# Mutating a minibinder against BioC

The target is the bacterial malonyl-CoA O-methyltransferase BioC.

Target sequence: MKENQYDDSHFFEQYSHFPRSVEGLSAAGEWHALKALLPDFRGKRVLDLGCGFGWHCRYAAEQGAAQVMGIDLSEKMLAQAEVRNPHPVITYRRAAIEDLDLPDGSFDVVLSSLALHYVEDLGQVCRMVYRLLTPGGAFVLSCEHPVFTARGDQEWYRDGEGNILHWPVDRYFDEGARTAHFLGCDVTKYHRTLTSDVGALLKAGFVLTDLVEPRPDPRLMDVPGMADELRRPMMLILSGRKPE

Starting binder: MAKFLPEIKMNFGSSSPLMRRFDKAFDKVVKTGDKDSEEYQEAYEDLIEEQPSFREPFELFLLLLD

In silico complex, binder last:
């Protein structure tokens, strides 16, 4: 039986000695736009939904947050978060976003970067976040854009020579599961219309404070193919405030 | 794990020829177990040559795949 090199403990041991990388955030494709929408963290109680390795948790802590809680379903990701992004004010906890049982009004800021397109019921999450926030609190999220998720195969339409013709949008009003394959992963994500994404915040009671369709990071514009990202949005950022 | 896939797409672009070549080569490694193939190794090295600062984070992502 041929072994997958990713199961090899030698490879994992090699990578566990890599330097902690602040570049994790600086390399994130939407960070240049997401950062501009984040509120002042000083003295704030912060919740990060789908925290992964904890890059945003560490950022919030370093910006003066009083406490930070990072939530992810993946034990592997959280183990790395504890090693790579520890801080005295950060607690990492394994949980499904939709199953959180936390006290009402216990956070000032909730953020979620590139996680909520994996959650079937965004409305449920928005209602939960609204309860968890103090009046005046902020919710900032990024996810894959409805234009990007609609057909679900995540492929450009090409001619017979492989030249890109355009990005197809199909089944846009047929909300629901899409299965995508990329880099050895088959993942289920949920296509929602723009009306549903924005409406989930509005119906939960948020005042919408910003909507951003990020362009590629300007530093990446010399990367071959990156100019094609200007032809349709890949990501959506939404921010809302709980009224005073 | 799923959080890194959108980040990778944004950093290489969804139309990246190098990423498409790597993705296809990686699928063959999953099917055959042949991680020593010239095709795979060249696809990987060409991809990382495009963005060298991604080598460490990307290799960690690859290590964490199930």
């Amino acid at each position: 039986m041929k072994e997958n090199q990713y199961d090899d403990s030698h490879f994992f041991e090699q990578y566990s000695h890599f330097p902690r990388s602040v570049e994790g955030l600086s390399a994130a494709g939407e960070w240049h736009a997401l950062k501009a929408l984040l509120p002042d963290f000083r003295g704030k109680r912060v919740l990060d939904l789908g925290c992964g390795f904890g890059w945003h948790c560490r950022y919030a802590a370093e910006q003066g947050a009083a406490q930070v809680m990072g939530i992810d379903l993946s034990e592997k990701m959280l183990a790395q978060a504890e090693v790579r992004n520890p801080h005295p004010v950060i607690t990492y906890r394994r949980a499904a976003i939709e199953d959180l049982d936390l006290p009402d009004g216990s956070f000032d800021v909730v953020l979620s970067s590139l996680a909520l397109h994996y959650v079937e019921d965004l409305g449920q999450v928005c209602r939960m976040v609204y309860r968890l926030l103090t009046p005046g609190g902020a919710f900032v999220l990024s996810c894959e854009h409805p234009v990007f998720t609609a057909r679900g195969d995540q492929e450009w339409y090409r001619d017979g020579e492989g030249n890109i013709l355009h990005w197809p949008v199909d089944r846009y009003f047929d909300e629901g599961a899409r299965t995508a394959h990329f880099l050895g992963c088959d993942v289920t994500k949920y296509h929602r219309t723009l009306t549903s994404d924005v409406g989930a915040l509005l119906k939960a009671g948020f005042v919408l404070t910003d909507l951003v369709e990020p362009r590629p990071d300007p530093r990446l514009m010399d990367v071959p193919g990156m100019a094609d990202e200007l032809r349709r949005p890949m990501m959506l950022i939404l921010s809302g405030r709980k009224p005073e | 794990m799923a959080k890194f896939l959108p980040e990778i797409k944004m950093n290489f672009g969804s139309s990246s020829p190098l990423m498409r070549r790597f993705d296809k080569a990686f699928d063959k490694v999953v099917k055959t177990g042949d991680k020593d193939s010239e095709e795979y190794q060249e696809a990987y090295e060409d991809l990382i040559e495009e963005q060298p600062s991604f080598r460490e984070p990307f290799e960690l992502f690859l290590l964490l795949l199930d």

The binding verdicts here are computed from predicted structures, and neither is measured.

## Nonpolar side chains on helices 4 and 1

Would L60A make the starting binder better?

Result: Probably, yes. In binder helix 4, L60 lies against the target's F53 and R84, while alanine touches only F53. Elsewhere, binder N11 gains contact with target L25, so the smaller side chain may let the binder settle differently. This mutant becomes the current lead.

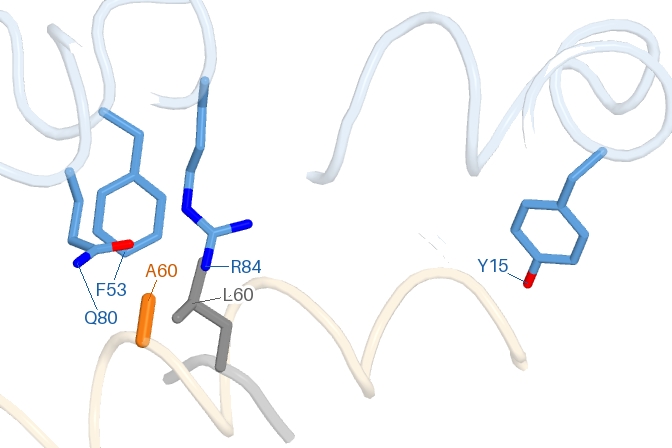
L60A, with the old side chain gray, the new one orange, and target residues Y15, F53, Q80 and R84 blue. In every panel, a dashed line is a polar contact in that particular model; the discussion ignores those that don't recur across predictions.

What is the expected affinity change for the L5E mutant?

Result: A large decrease. In helix 1 of the current lead, L5 rests on the target's F182 and L183. With glutamate, the binder cannot be placed reliably, plausibly because a charged group is a poor substitute for leucine on this greasy patch.

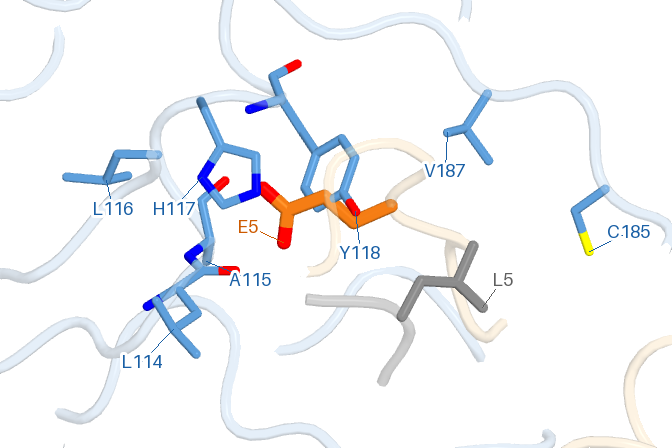
L5E laid onto the earlier design's pose, near target Y118, C185 and V187.

Relative to the current lead, is the L5E, I8L, Q51R mutant predicted to bind more tightly or more loosely?

Result: Far more loosely. Binder L5 and I8 both lean on target F182 and L183, while the binder's loop residue Q51 grazes target V223. The mutant has no dependable pose. L5E does this alone, so the other mutations cannot be judged.

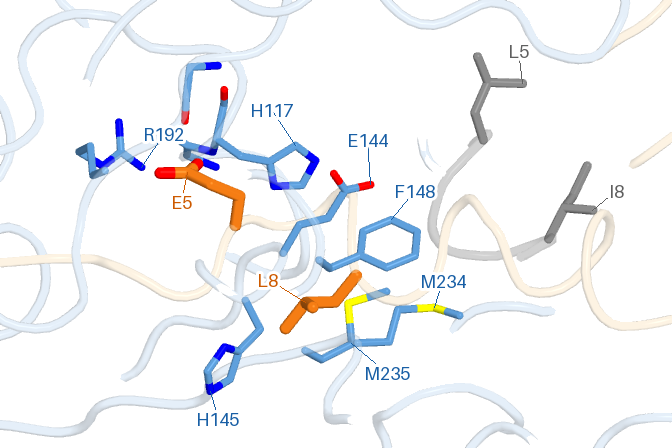
L5E and I8L laid onto the earlier design's pose, near target H117, E144, F148 and M234.

Is the L5A mutant predicted to bind more tightly than the current lead?

Result: No, much less tightly. Alanine brings no charge to target F182 and L183, yet the pose again becomes uncertain. Binder position 5 seems to need nonpolar bulk, and leucine stays.

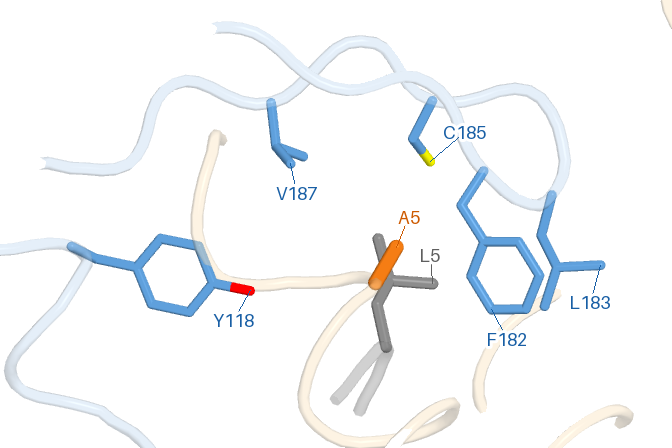
L5A laid onto the earlier design's pose, near target F182, L183 and C185.

## Polar contacts on helices 2 and 1

Would D27Q make the binder better?

Result: Probably not; it looks worse. In binder helix 2, D27 hydrogen-bonds to target H181. The longer, neutral glutamine only brushes target H181 and G184, and the pose shifts, suggesting that the bond helps position the binder.

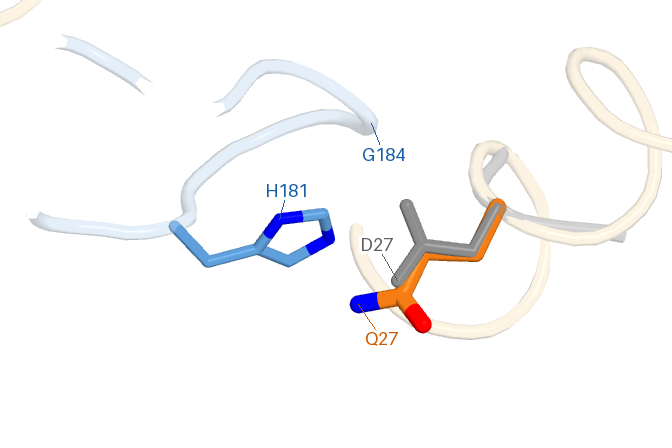
D27Q beside target H181 and G184.

What is the expected affinity change for the N11A mutant?

Result: An increase. In binder helix 1, N11 touches target L25 and A28 and hydrogen-bonds to the L25 backbone. Alanine makes little contact, but binder F4, E7 and M10 gain contacts with target G52, G29 and P216, respectively. A small, helix-favoring residue may seat this helix better. N11A joins the current lead.

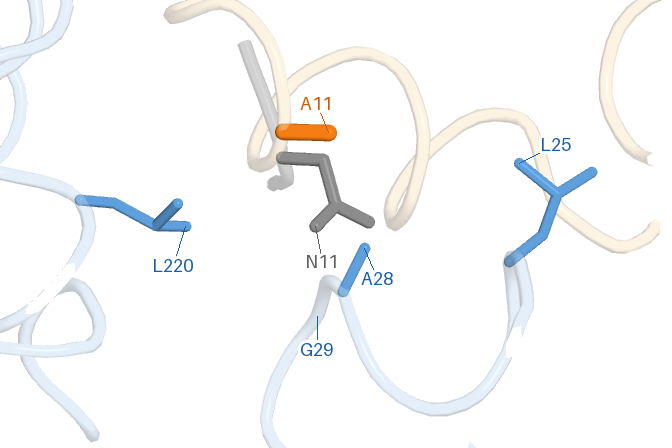
N11A beside target L25, A28 and G29.

Relative to the current lead, is the A2L, P6D, S53G mutant modelled as a tighter or a looser binder?

Result: Tighter. In binder helix 1, L2 keeps alanine's contacts with target Y118 and V187. Where P6 rests on target E144, D6 hydrogen-bonds to target H117 and Y118 and forms a salt bridge with K189, despite E144's nearby negative charge. Binder position 53 scarcely reaches the target either way. The new polar network is a plausible cause, but no mutation is tested alone. All three carry forward.

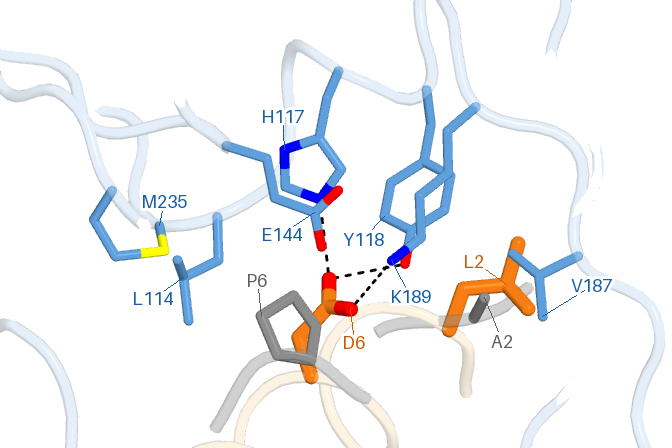
P6D and A2L among target H117, Y118, E144, V187 and K189.

## The chain ends and the patch around target F182

Is the L64W mutant expected to bind more tightly than the current lead?

Result: No, far less tightly. In binder helix 4, L64 nestles against target F53, K76 and M77. Tryptophan keeps the K76 contact and backbone hydrogen bond but loses the other two, suggesting that its broad ring fits poorly.

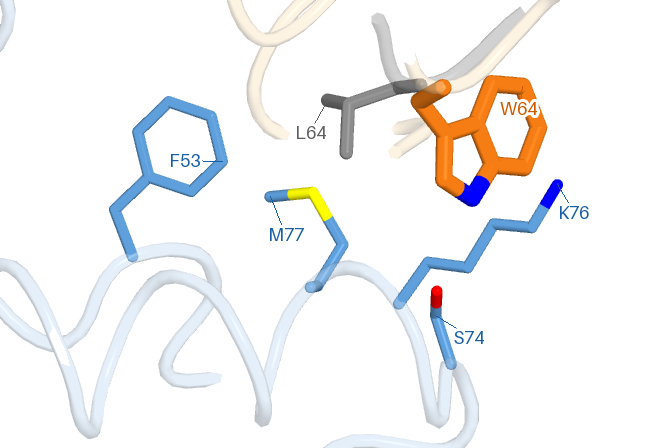
L64W beside target F53, K76 and M77.

Would M1F, K9W and E50V together make the binder better?

Result: Probably not; it looks far worse. Binder M1 skims target S74 and M77, whereas phenylalanine reaches C185. In binder helix 1, K9W trades a hydrogen bond to target Q154 for packing against Q154 and F148. Binder position 50 still touches target P224. The lost bond may matter, but the mutations' effects cannot be separated.

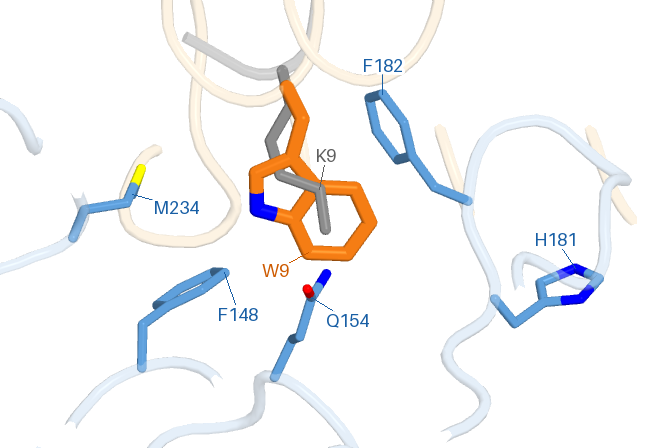
K9W among target F148, Q154, F182 and M234.

What is the expected affinity change for the M1Y mutant?

Result: A large decrease. Tyrosine at the binder's N-terminus lies against target M77 and C185, making more contact than methionine does. Meanwhile, binder E7 leaves target L25, and binder S16 and Q51 leave target P224. The local contacts do not explain the drop.

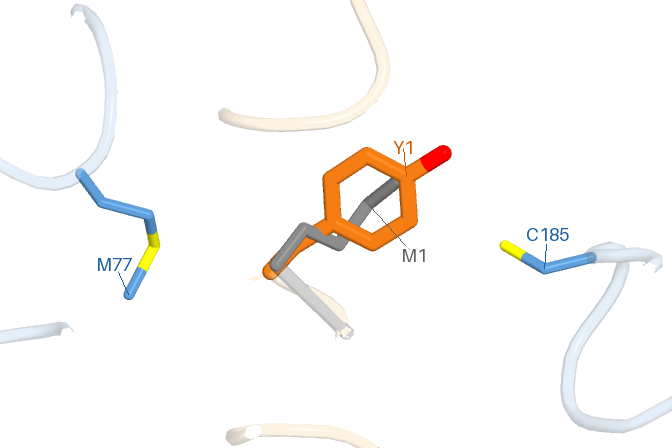
M1Y beside target M77 and C185.

Relative to the current lead, is the F26L mutant predicted to be a tighter or a looser binder?

Result: Looser. In binder helix 2, F26 covers target L183 and G184, while leucine reaches only L183. Binder D23 also loses its packing against target F182. The ring's breadth appears useful here.

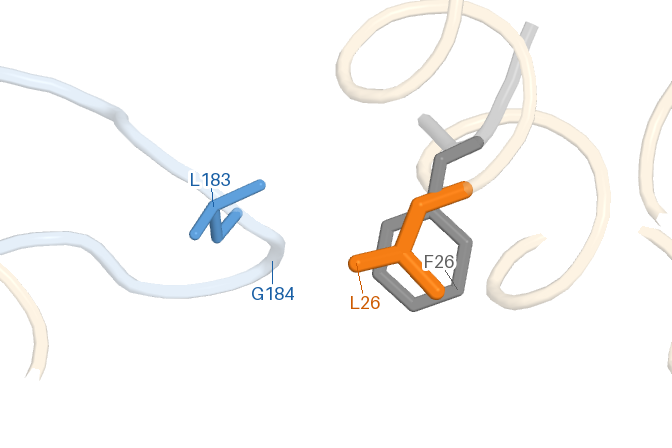
F26L beside target L183 and G184.

Does the M1I mutant bind more tightly than the current lead in the prediction?

Result: No, much less tightly. Like methionine, isoleucine only grazes target M77, and the contacts offer no clear explanation. Every mutant that replaces binder M1 fares far worse, so methionine stays.

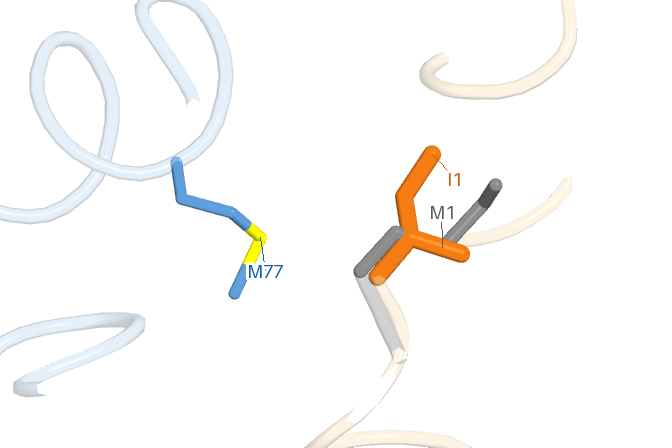
M1I beside target M77.

## The binder's loops and surrounding helices

Would Q51F make the binder better?

Result: Probably not; it looks worse. The binder's loop residue Q51 rests on target P224. Phenylalanine meets target P19 and V223 instead, and binder S16 and E50 also lose P224. The ring may unsettle the fit around this target loop.

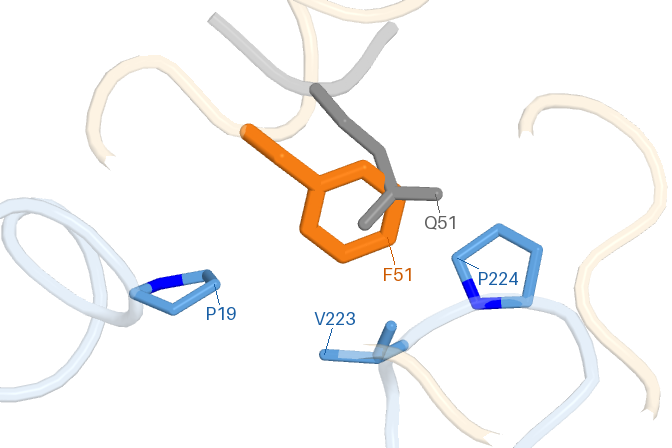
Q51F near target P19, V223 and P224.

What is the expected affinity change for the F26G mutant?

Result: A large decrease. Glycine gives up the ring's hold on target L183 and G184 and may also weaken binder helix 2. The decline from phenylalanine to leucine to glycine suggests that nonpolar coverage matters here.

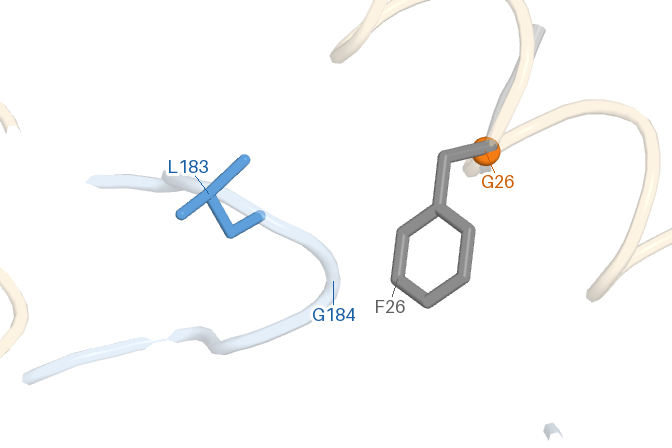
F26G beside target L183 and G184.

Relative to the current lead, is the E7D, D23N, L64A mutant expected to be a tighter or a looser binder?

Result: Far looser. Binder position 7 still touches target L25 and S26, and position 23 keeps target F182 and its hydrogen bond to the L183 backbone. Binder A64, however, loses target F53, M77 and the backbone hydrogen bond to K76. This echoes L64W and makes L64A a suspect, though it is not isolated.

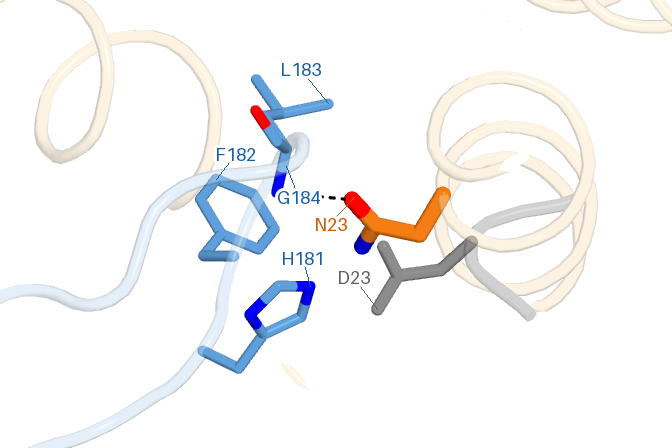
D23N beside target H181, F182, L183 and G184.

Is the E56M mutant predicted to bind more tightly than the current lead?

Result: No, less tightly. In binder helix 4, E56 lies against target S21 and V22. Methionine leaves both and merely brushes target R84, so its greater hydrophobicity apparently finds no useful partner.

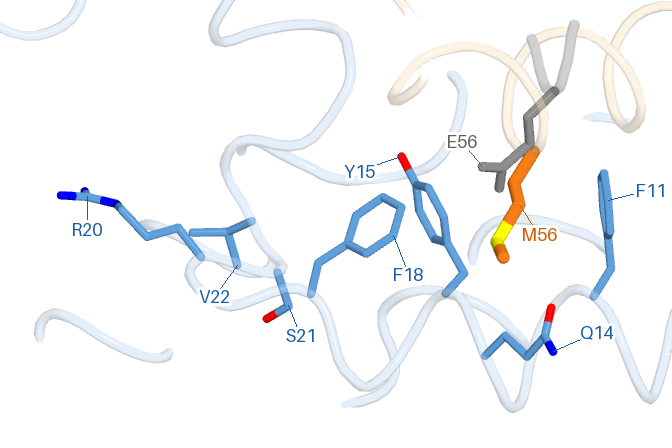
E56M near target F18, R20, S21 and V22.

Would S16L make the binder better?

Result: Probably not; it looks about unchanged. This binder loop position trades target P224 for G225, M226 and E229, while binder S15 loses its hydrogen bond to the G225 backbone. Gains and losses may cancel, and serine stays.

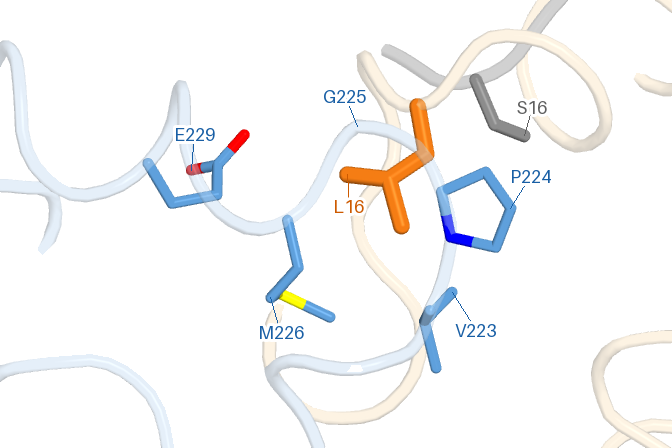
S16L beside target P224, G225, M226 and E229.

What is the expected affinity change for the F4I, F26E, D27F mutant?

Result: A large decrease. In binder helix 1, F4I keeps target F53 but loses V22 and L25. F26E loses target G184 and puts a charge against L183, while D27F touches target H181 without the hydrogen bond. Each could contribute, and single mutations at binder positions 26 and 27 also fare worse.

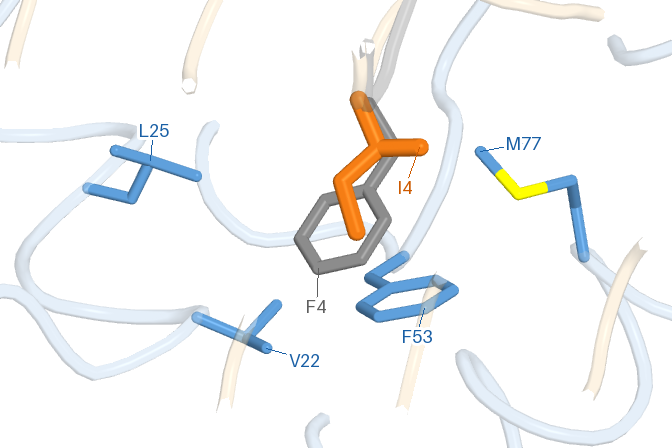
F4I among target V22, L25, F53 and M77.

## The whole interface

The best design carries A2L, P6D, N11A, S53G and L60A. It is predicted to bind far better than the starting binder, with a confidently modelled interface.

Final sequence: MLKFLDEIKMAFGSSSPLMRRFDKAFDKVVKTGDKDSEEYQEAYEDLIEEQPGFREPFEAFLLLLD

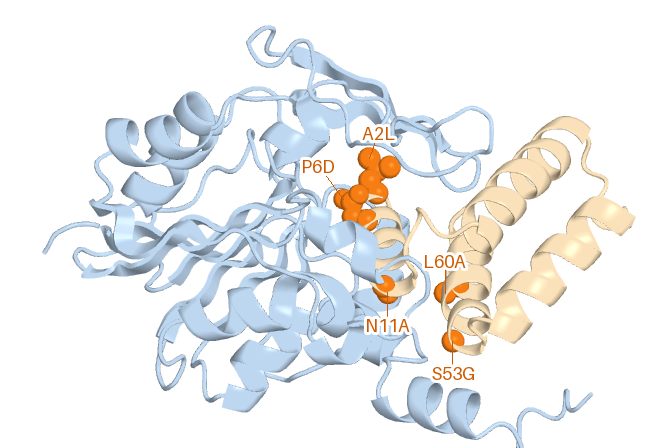
The final complex, with the target pale blue, the binder pale orange, and side chains that differ from the start as orange spheres.

The predictions favor substantial nonpolar side chains over the target's F182 to C185 stretch. Binder L5 and F26 have the most direct support, and I8, F22, F58 and F61 share that surface. Leucine is also favored at binder position 64, against target F53, K76 and M77.

Among polar residues, the predictions favor binder D27 at target H181, Q51 at target P224, and E56 at target S21 and V22. Binder D6, reaching target H117, Y118 and K189, is favored as part of a combined change. Alanine is preferred over the starting residues at binder positions 11 and 60.

The predictions argue against shrinking or charging binder L5, shrinking F26, resizing L64, or giving up the D27 hydrogen bond. They also favor keeping M1, although it makes little contact with the target.